The surface this binder covers has a hydrophobic patch of prolines and a phenylalanine, an arginine-rich loop with an exposed backbone, and a scattering of polar side chains. It belongs to an SsuA/THI5-like domain-containing protein from Hyphomicrobiales, and the design is a helical minibinder of 71 residues.

Target sequence: MSIIRNLINAAFCGLALTATAAKAETLTVALGTDPAFISVYVAEQRGLFEKAGLDVKLLRMAQGGDAMDAVVAGQATFGIAADQTVMIRLARADIKPLAVVSESGTHLELISRPDIGDPSQIKKLGVIKGTVSEYAAVMLLKKYQLDHSAVILVPAGAPDLPALLQRGDVDAFFGWPPFNEQGRQQGGKTLLTSGDVGYVYTMWLSAQGEWLKTHQEEAKKFLAVVAEVNRDITTDRNAAAIDFQKATRMRAADTVPLIERLSFQTRDFSEADLVSFAGIADFLYEQKRTPQRIDIENYVQKGFFKE

Starting binder sequence: MTKEEAKEVARRYRRDTRRGKSFRDVDELLRYYLDPETARIMKPVYDYYKERYEGFTDEDFVEVILAMYDL

A model of the two together, with the target as the first chain:
């Protein structure tokens, strides 16, 4: 009797353990490693994806463009990148933008020579081509009604811009940390922010489109975890920065000032967003970066994320 | 520096270190792989990351170079 019961119990326990071990597919999330991506690192560090029944793996990329290329190639399920960076890729891949996960009008700054008092005095404007820096420059020219023939856009690598400013090869540039700090340390000043010229750039969570067709519930769970962490960051940046340090080795004291310049919230795409994205789509088409004007409303998954 | 030049620096660094190459400090690394102008530009970038990241290595810095020029 006891031997037969033990064999039956062992078989049932073995089957139960096997069934319990057969969890959801691994969800690979491609993202950068800087504080703009803090929400996902904190979520993973706290075990919140696992607690939600998700098997999440982070694919750490140099930057958001590489993350989106990993999605295009089928190496990642999700990618996190800025609006313009995702939009460049929509024409060549089945990518579904699901939600905004952060935004900023102050993280991207116009650093100028100290004697520039007004944007109309800028003759040479440094830009980091293919990034939010370039589109912020377009928005500056639009807002101040500056003639493109009178203002020369000077493309450069991000590390080069502070040196170009110091030498007088550019009068200003749009940049982000550390380059805006370096520009200031080398005698430049913050003249304005991207928000001051009407560009509040957004960071998107995007999914591979074919995967999404059959995994809507997994994507909703993922976003719910990100939304929880974004609320926690808003409440306590220090706690989030400590968990980010555990994940990335970046000191919490250095992270807090950077994330203070970002709004970490998970939300649907708004009317104001769609207007901004139409402007980006026009710019990308006019610059021949896309073969046709992107109709962004055909790509963003409005109503996918609900508070 | 161009995107392709940054990729070549990373490839050279990875190959050389697999073969036992080492550097006394970041200034030697910068002079070995980069022209003087680029080395001067990248030194403040190295200092920024070294000051903020625990256990920041020369390998980490080579990945930073790649990231900043591979846009």
């Amino acid at each position: 009797m006891s031997i037969i019961r033990n064999l039956i119990n062992a078989a049932f326990c073995g089957l139960a353990l096997t069934a319990t071990a057969a969890k959801a597919e691994t969800l690979t999330v491609a993202l950068g490693t800087d504080p703009a991506f803090i929400s996902v690192y904190v979520a993973e560090q706290r075990g919140l994806f696992e607690k939600a029944g998700l098997d999440v793996k982070l694919l750490r990329m140099a930057q958001g463009g590489d993350a989106m290329d990993a999605v295009v190639a089928g190496q990642a399920t999700f990618g996190i990148a800025a609006d313009q960076t995702v939009m460049i890729r929509l024409a060549r891949a089945d990518i579904k933008p699901l939600a905004v996960v952060s935004e900023s009008g102050t993280h991207l700054e116009l650093i100028s020579r100290p004697d520039i008092g007004d944007p109309s005095q800028i003759k040479k404007l440094g830009v980091i081509k293919g990034t939010v820096s370039e589109y912020a420059a377009v928005m500056l020219l639009k807002k101040y009604q500056l003639d493109h023939s009178a203002v020369i856009l000077v493309p450069a690598g991000a590390p080069d811009l502070p040196a170009l400013l110091q030498r007088g090869d550019v009068d200003a540039f749009f940049g982000w940390p550390p380059f805006n700090e370096q520009g200031r340390q080398q005698g430049g000043k913050t003249l304005l922010t991207s928000g001051d010229v009407g560009y509040v750039y957004t960071m998107w969570l995007s999914a591979q489109g074919e995967w999404l067709k059959t995994h809507q519930e997994e994507a909703k769970k993922f976003l719910a975890v990100v939304a929880e962490v974004n609320r926690d960051i808003t409440t306590d940046r220090n706690a989030a920065a400590i968990d980010f340090q555990k994940a990335t080795r970046m000191r919490a004291a250095d992270t807090v000032p950077l994330i203070e310049r970002l709004s970490f919230q998970t939300r649907d795409f708004s009317e104001a967003d769609l207007v901004s994205f139409a402007g980006i789509a026009d710019f990308l088409y006019e610059q021949k970066r896309t073969p046709q004007r992107i109709d962004i409303e055909n790509y963003v998954q409005k109503g996918f994320f609900k508070e | 520096m161009t995107k392709e030049e940054a990729k070549e620096v990373a490839r050279r660094y990875r190959r050389d270190t697999r073969r036992g190459k080492s550097f006394r400090d970041v200034d030697e690394l910068l002079r070995y792989y980069l022209d003087p102008e680029t080395a001067r530009i990248m030194k403040p970038v190295y200092d920024y990351y070294k000051e903020r990241y625990e256990g920041f290595t020369d390998e980490d810095f080579v990945e930073v170079i790649l990231a900043m020029y591979d846009l």

At the start, binder helix 3 lays I41 and M42 against target P159, and Y48 against target P178. The following loop runs along target R249 to R251, and helix 4 brings M68 and Y69 back to target P159. All structures and binding effects here are inferred by computation, not observed in experiments. Each step mutates the parent sequence, the best design so far, and is compared with it.

The first step combines V45->R and Y48->F in helix 3. Binder V45 lightly brushes target P159, F179 and Q182, while Y48 rests on P178. Once these mutations are introduced, the predicted interaction weakens sharply. No reliable bound arrangement emerges. A charge beside the hydrophobic patch may be costly, but its effect cannot be separated from that of losing the tyrosine hydroxyl.

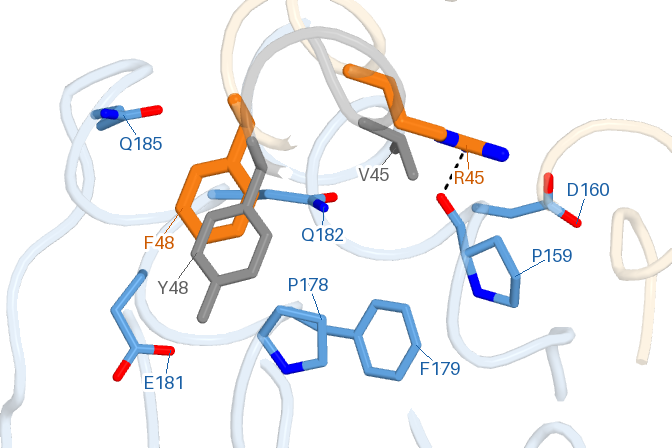
Binder V45->R and Y48->F near target P159, P178, F179 and Q182, with old side chains gray, new ones orange and target residues blue. Dashes in these pictures mark polar contacts in a single prediction; the description keeps to bonds found in a majority of the models.

The next step makes P44->R alone, replacing a helix 3 proline that grazes target Q182. Within this parent sequence, the change greatly decreases predicted affinity. The binder cannot be placed with confidence, so no contacts explain the loss.

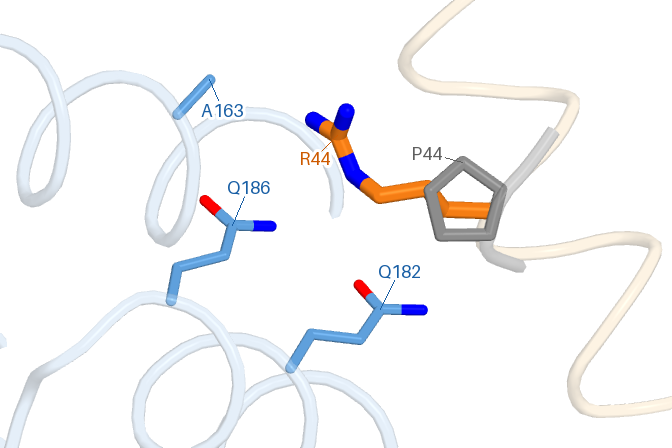
Binder P44->R beside target A163, Q182 and Q186.

Now P44->R comes with E63->M and L71->I. Binder E63, in helix 4, has no lasting target contact, and the terminal L71 leans on target Q63. Incorporating all three is expected to reduce affinity severely. The placement is again uncertain, and we learn only that the added mutations do not rescue P44->R here.

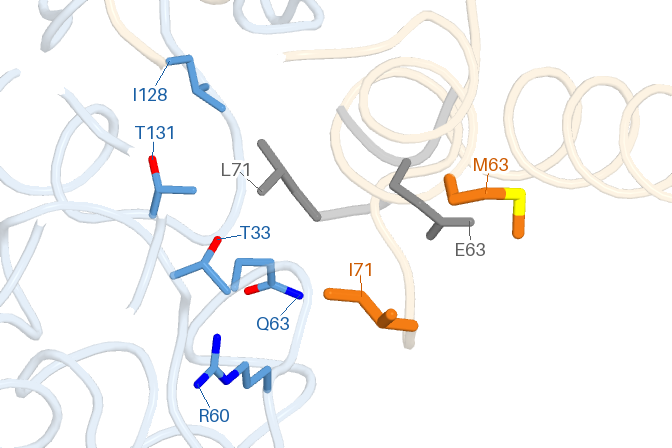
Binder L71->I and E63->M, overlaid on the earlier design's pose, near target T33, R60, Q63, I128 and T131.

Consider E51->L with D60->F. Binder E51, in helix 3, hydrogen bonds through its backbone to target R251, and D60, in helix 4, forms a salt bridge with target R249. Against the parent sequence, predicted binding is much weaker. There is no dependable structure to inspect, though phenylalanine cannot keep that salt bridge, and removing acids near an arginine-rich loop plausibly hurts.

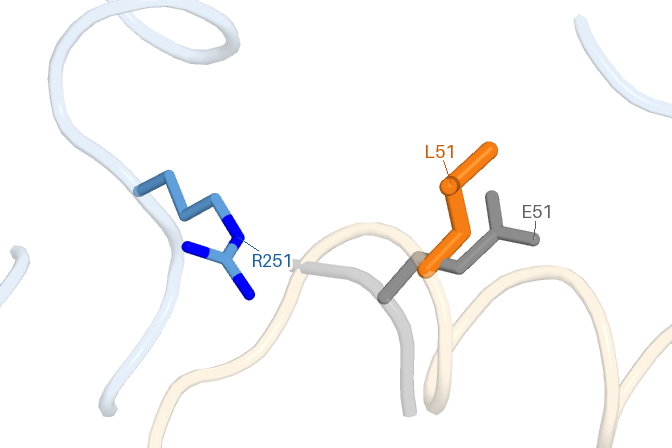
Binder E51->L next to target R251.

Another step joins Y48->I, E54->D and F56->E. Binder Y48 contacts target P178. In the binder's loop, E54 hydrogen bonds to target Q245 and R249 and lies against R251, while F56 just reaches R249. The combination is computed to be strongly unfavorable for binding. It yields no trustworthy pose. Shorter side chains at 48 and 54 might miss their partners, but no single mutation can be blamed.

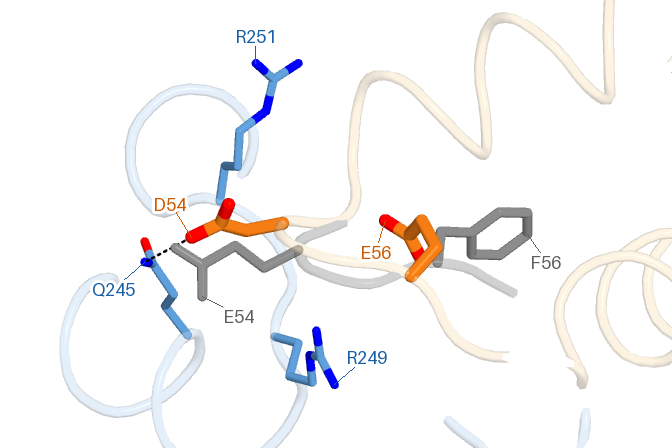
Binder E54->D and F56->E facing target Q245, R249 and R251.

Still working from the starting design, we come to K7->R, G55->D and L71->I. Binder K7, in helix 1, makes no consistent target contact, the backbone of loop residue G55 hydrogen bonds to target R249, and L71 touches target Q63. With these introduced, the modelled interaction strengthens, and all three enter the parent sequence. R7 remains uninvolved, D55 keeps the backbone bond, and I71 skims target Q63, I128, K129 and T131. Binder Y53 gains contact with target R249 and a backbone bond to R251, while binder E54 and M68 stop packing against R251 and P178, respectively. An acid near R249 is a plausible benefit, although this step does not isolate it.

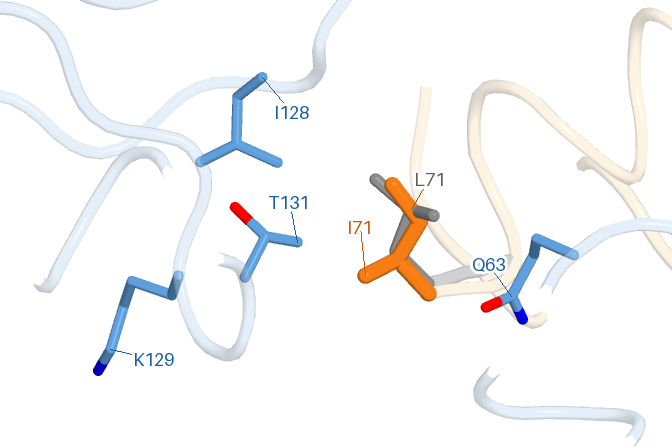
Binder L71->I among target Q63, I128, K129 and T131.

Next come Y49->Q in helix 3 and A67->L in helix 4. Binder Y49 has only glancing contact with target P178, and A67 sits against target A62. Together the changes markedly decrease predicted affinity. Q49 has no stable target contact, L67 still meets A62, and binder R52 loses a salt bridge it makes with target E181 in the parent sequence. These modest shifts do not clearly explain so large a loss.

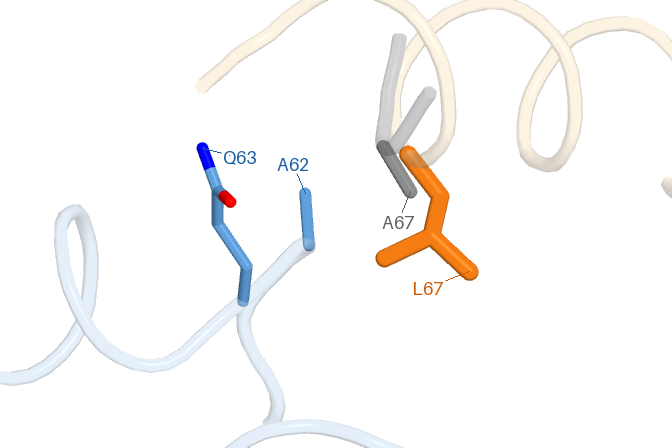
Binder A67->L beside target A62 and Q63.

A67->L is then paired with M68->D, which replaces a methionine lying on target P159 and F179. Incorporating this pair is predicted to cut affinity steeply. L67 loses target contact, and D68 instead hydrogen bonds to the backbone of target A62, close to the like charge of D66. Binder K3 gains a salt bridge to D66, but Y53 and Y69 lose hydrogen bonds to target R251 and D160. Aspartate probably suits the hydrophobic patch poorly, though L67 may share the blame.

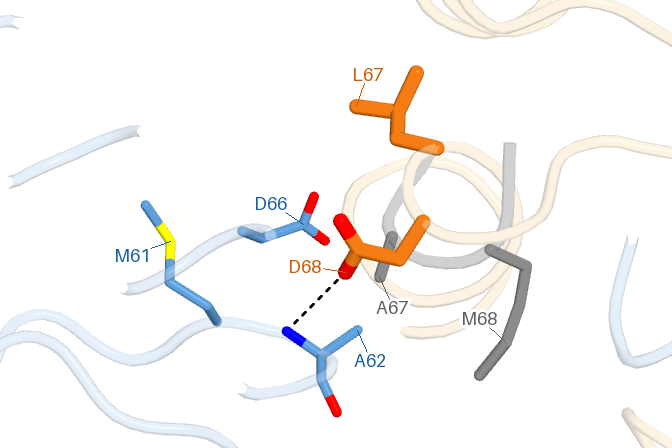
Binder M68->D and A67->L near target M61, A62 and D66, with the old binder overlaid on the new pose.

Take R52->I, at the end of helix 3. Binder R52 forms salt bridges with target E181 and D254 and a backbone-to-backbone hydrogen bond with R251. Compared with the parent sequence, predicted binding is stronger, and the mutation is carried forward. I52 keeps that backbone bond and nestles against target M250 and D254, although binder Y53 loses its bond to R251. Nonpolar contact with methionine seems to outweigh the salt bridges, perhaps because charged groups must shed water to pair.

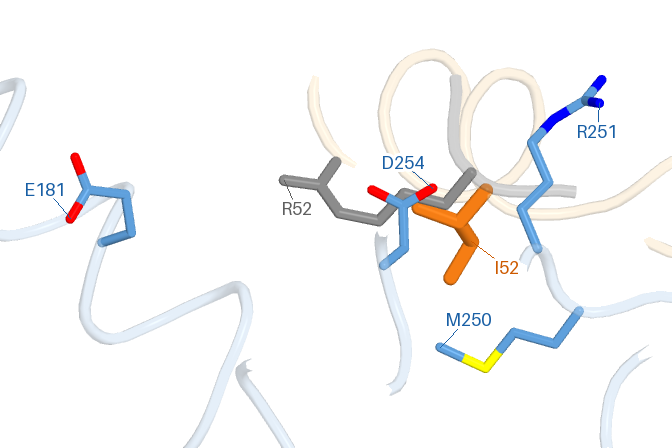
Binder R52->I with target E181, M250, R251 and D254.

I71->Y changes the binder's last residue, which now rests on target T131. The mutation is roughly neutral for predicted binding, so I71 stays. Tyrosine reaches target I128 as well as T131, but extra contact at a potentially mobile chain end may be worth little.

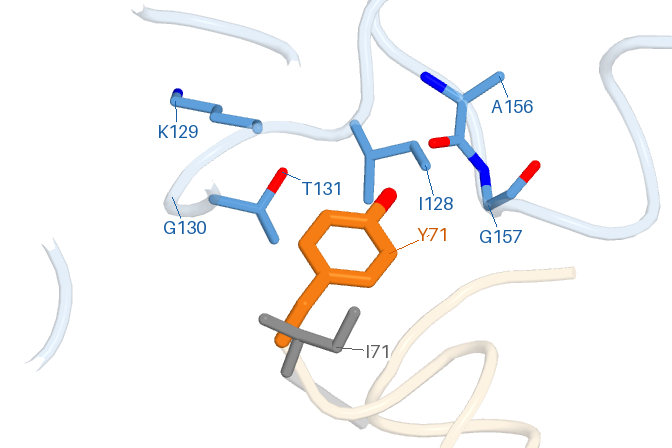
Binder I71->Y near target I128, K129, G130 and T131.

Y53->L replaces a binder loop residue that lies against target R249 and M250. Once it is introduced, the computed interaction weakens. L53 holds no steady contact, and the binder sits differently on the target. The broad aromatic ring likely helps seat this loop in a way leucine cannot.

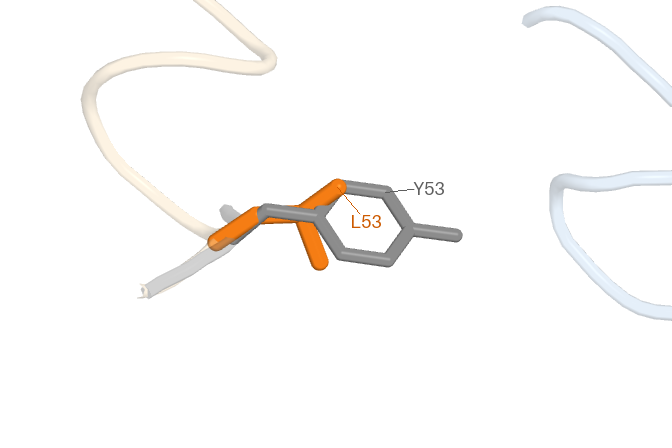
Binder Y53->L, with the old binder overlaid on the new pose.

The following step makes M1->I, M42->E and V64->I. Binder M1 grazes target D160, M42 covers target P159, and V64, in helix 4, has no persistent target contact. These changes decrease expected affinity by a wide margin. Neither new isoleucine engages the target, and E42 scarcely reaches P159, although binder I41 and M68 gain contacts with target D160 and A62, respectively. Putting an acid by a nonpolar ring, near D160, is a likely cause, but it is not tested alone.

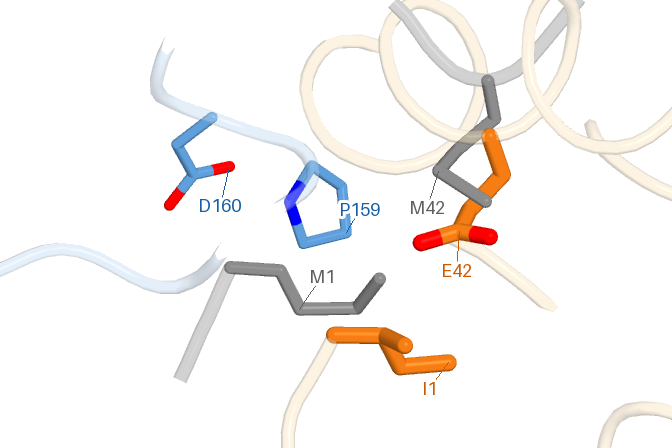
Binder M42->E and M1->I near target P159 and D160.

Now M42->L accompanies P44->R. Binder M42 lies on target P159, and P44 only brushes target Q182. Incorporating both is predicted to boost affinity, and they join the parent sequence. L42 preserves the P159 contact, while R44 lies along target Q182 and hydrogen bonds to Q186. Recall that P44->R fares badly in the starting design. Its effect apparently depends on context, whether L42 or the mutations adopted earlier, and neither new residue can take sole credit.

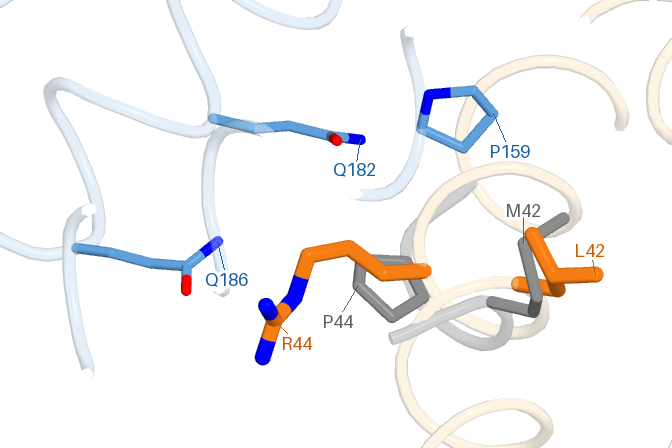
Binder P44->R and M42->L with target P159, Q182 and Q186.

I52->R restores the original residue where binder I52 contacts target M250 and D254. Versus the parent sequence, modelled binding is weaker, so I52 stays. Arginine recovers its salt bridges to target E181 and D254 and keeps backbone bonding with R251, but gives up M250. This supports the inference that nonpolar packing matters more here than charge pairing.

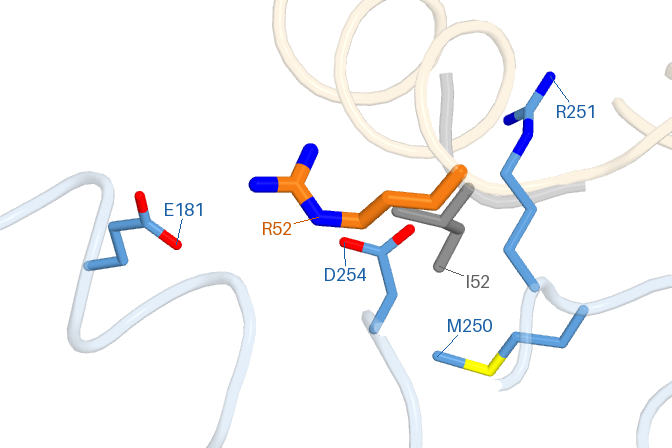
Binder I52->R with target E181, M250, R251 and D254.

The best design overall carries K7->R, M42->L, P44->R, R52->I, G55->D and L71->I. It is predicted to bind far better than the start, with a confidently modelled interface.

Final binder sequence: MTKEEAREVARRYRRDTRRGKSFRDVDELLRYYLDPETARILKRVYDYYKEIYEDFTDEDFVEVILAMYDI

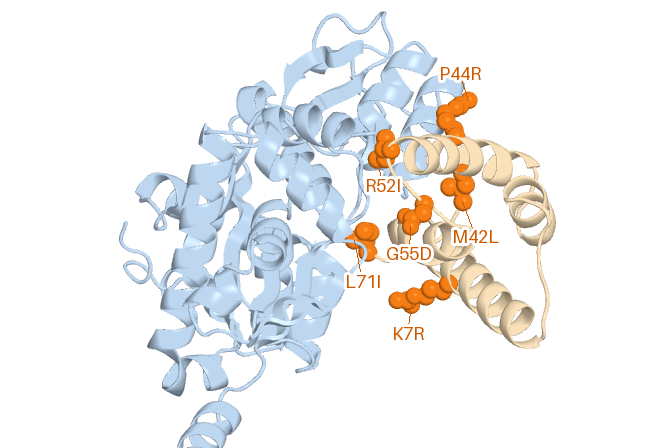
The whole final complex, with the target pale blue, the binder pale orange and side chains that differ from the start as orange spheres.

What does this target want from a binder? The predictions favor nonpolar cover for target P159, P178 and F179, supplied by binder L42, V45, Y48, M68 and Y69. Along target R249 to R251, they favor backbone hydrogen bonds, with isoleucine over arginine at binder position 52 and tyrosine over leucine at 53, both preferences supported by single mutations. Polar partners complete the modelled interface: binder E37 with target R167, R44 with Q186, E54 with Q245, and D55 with R249. Position 71 accepts isoleucine or tyrosine about equally.

The predictions discourage charges at binder positions 42, 45 and 68, leucine at 67, and stripping acids from around the target's arginine-rich loop, though these warnings all come from combined mutations. They support arginine at 44 only in the company of the other adopted changes.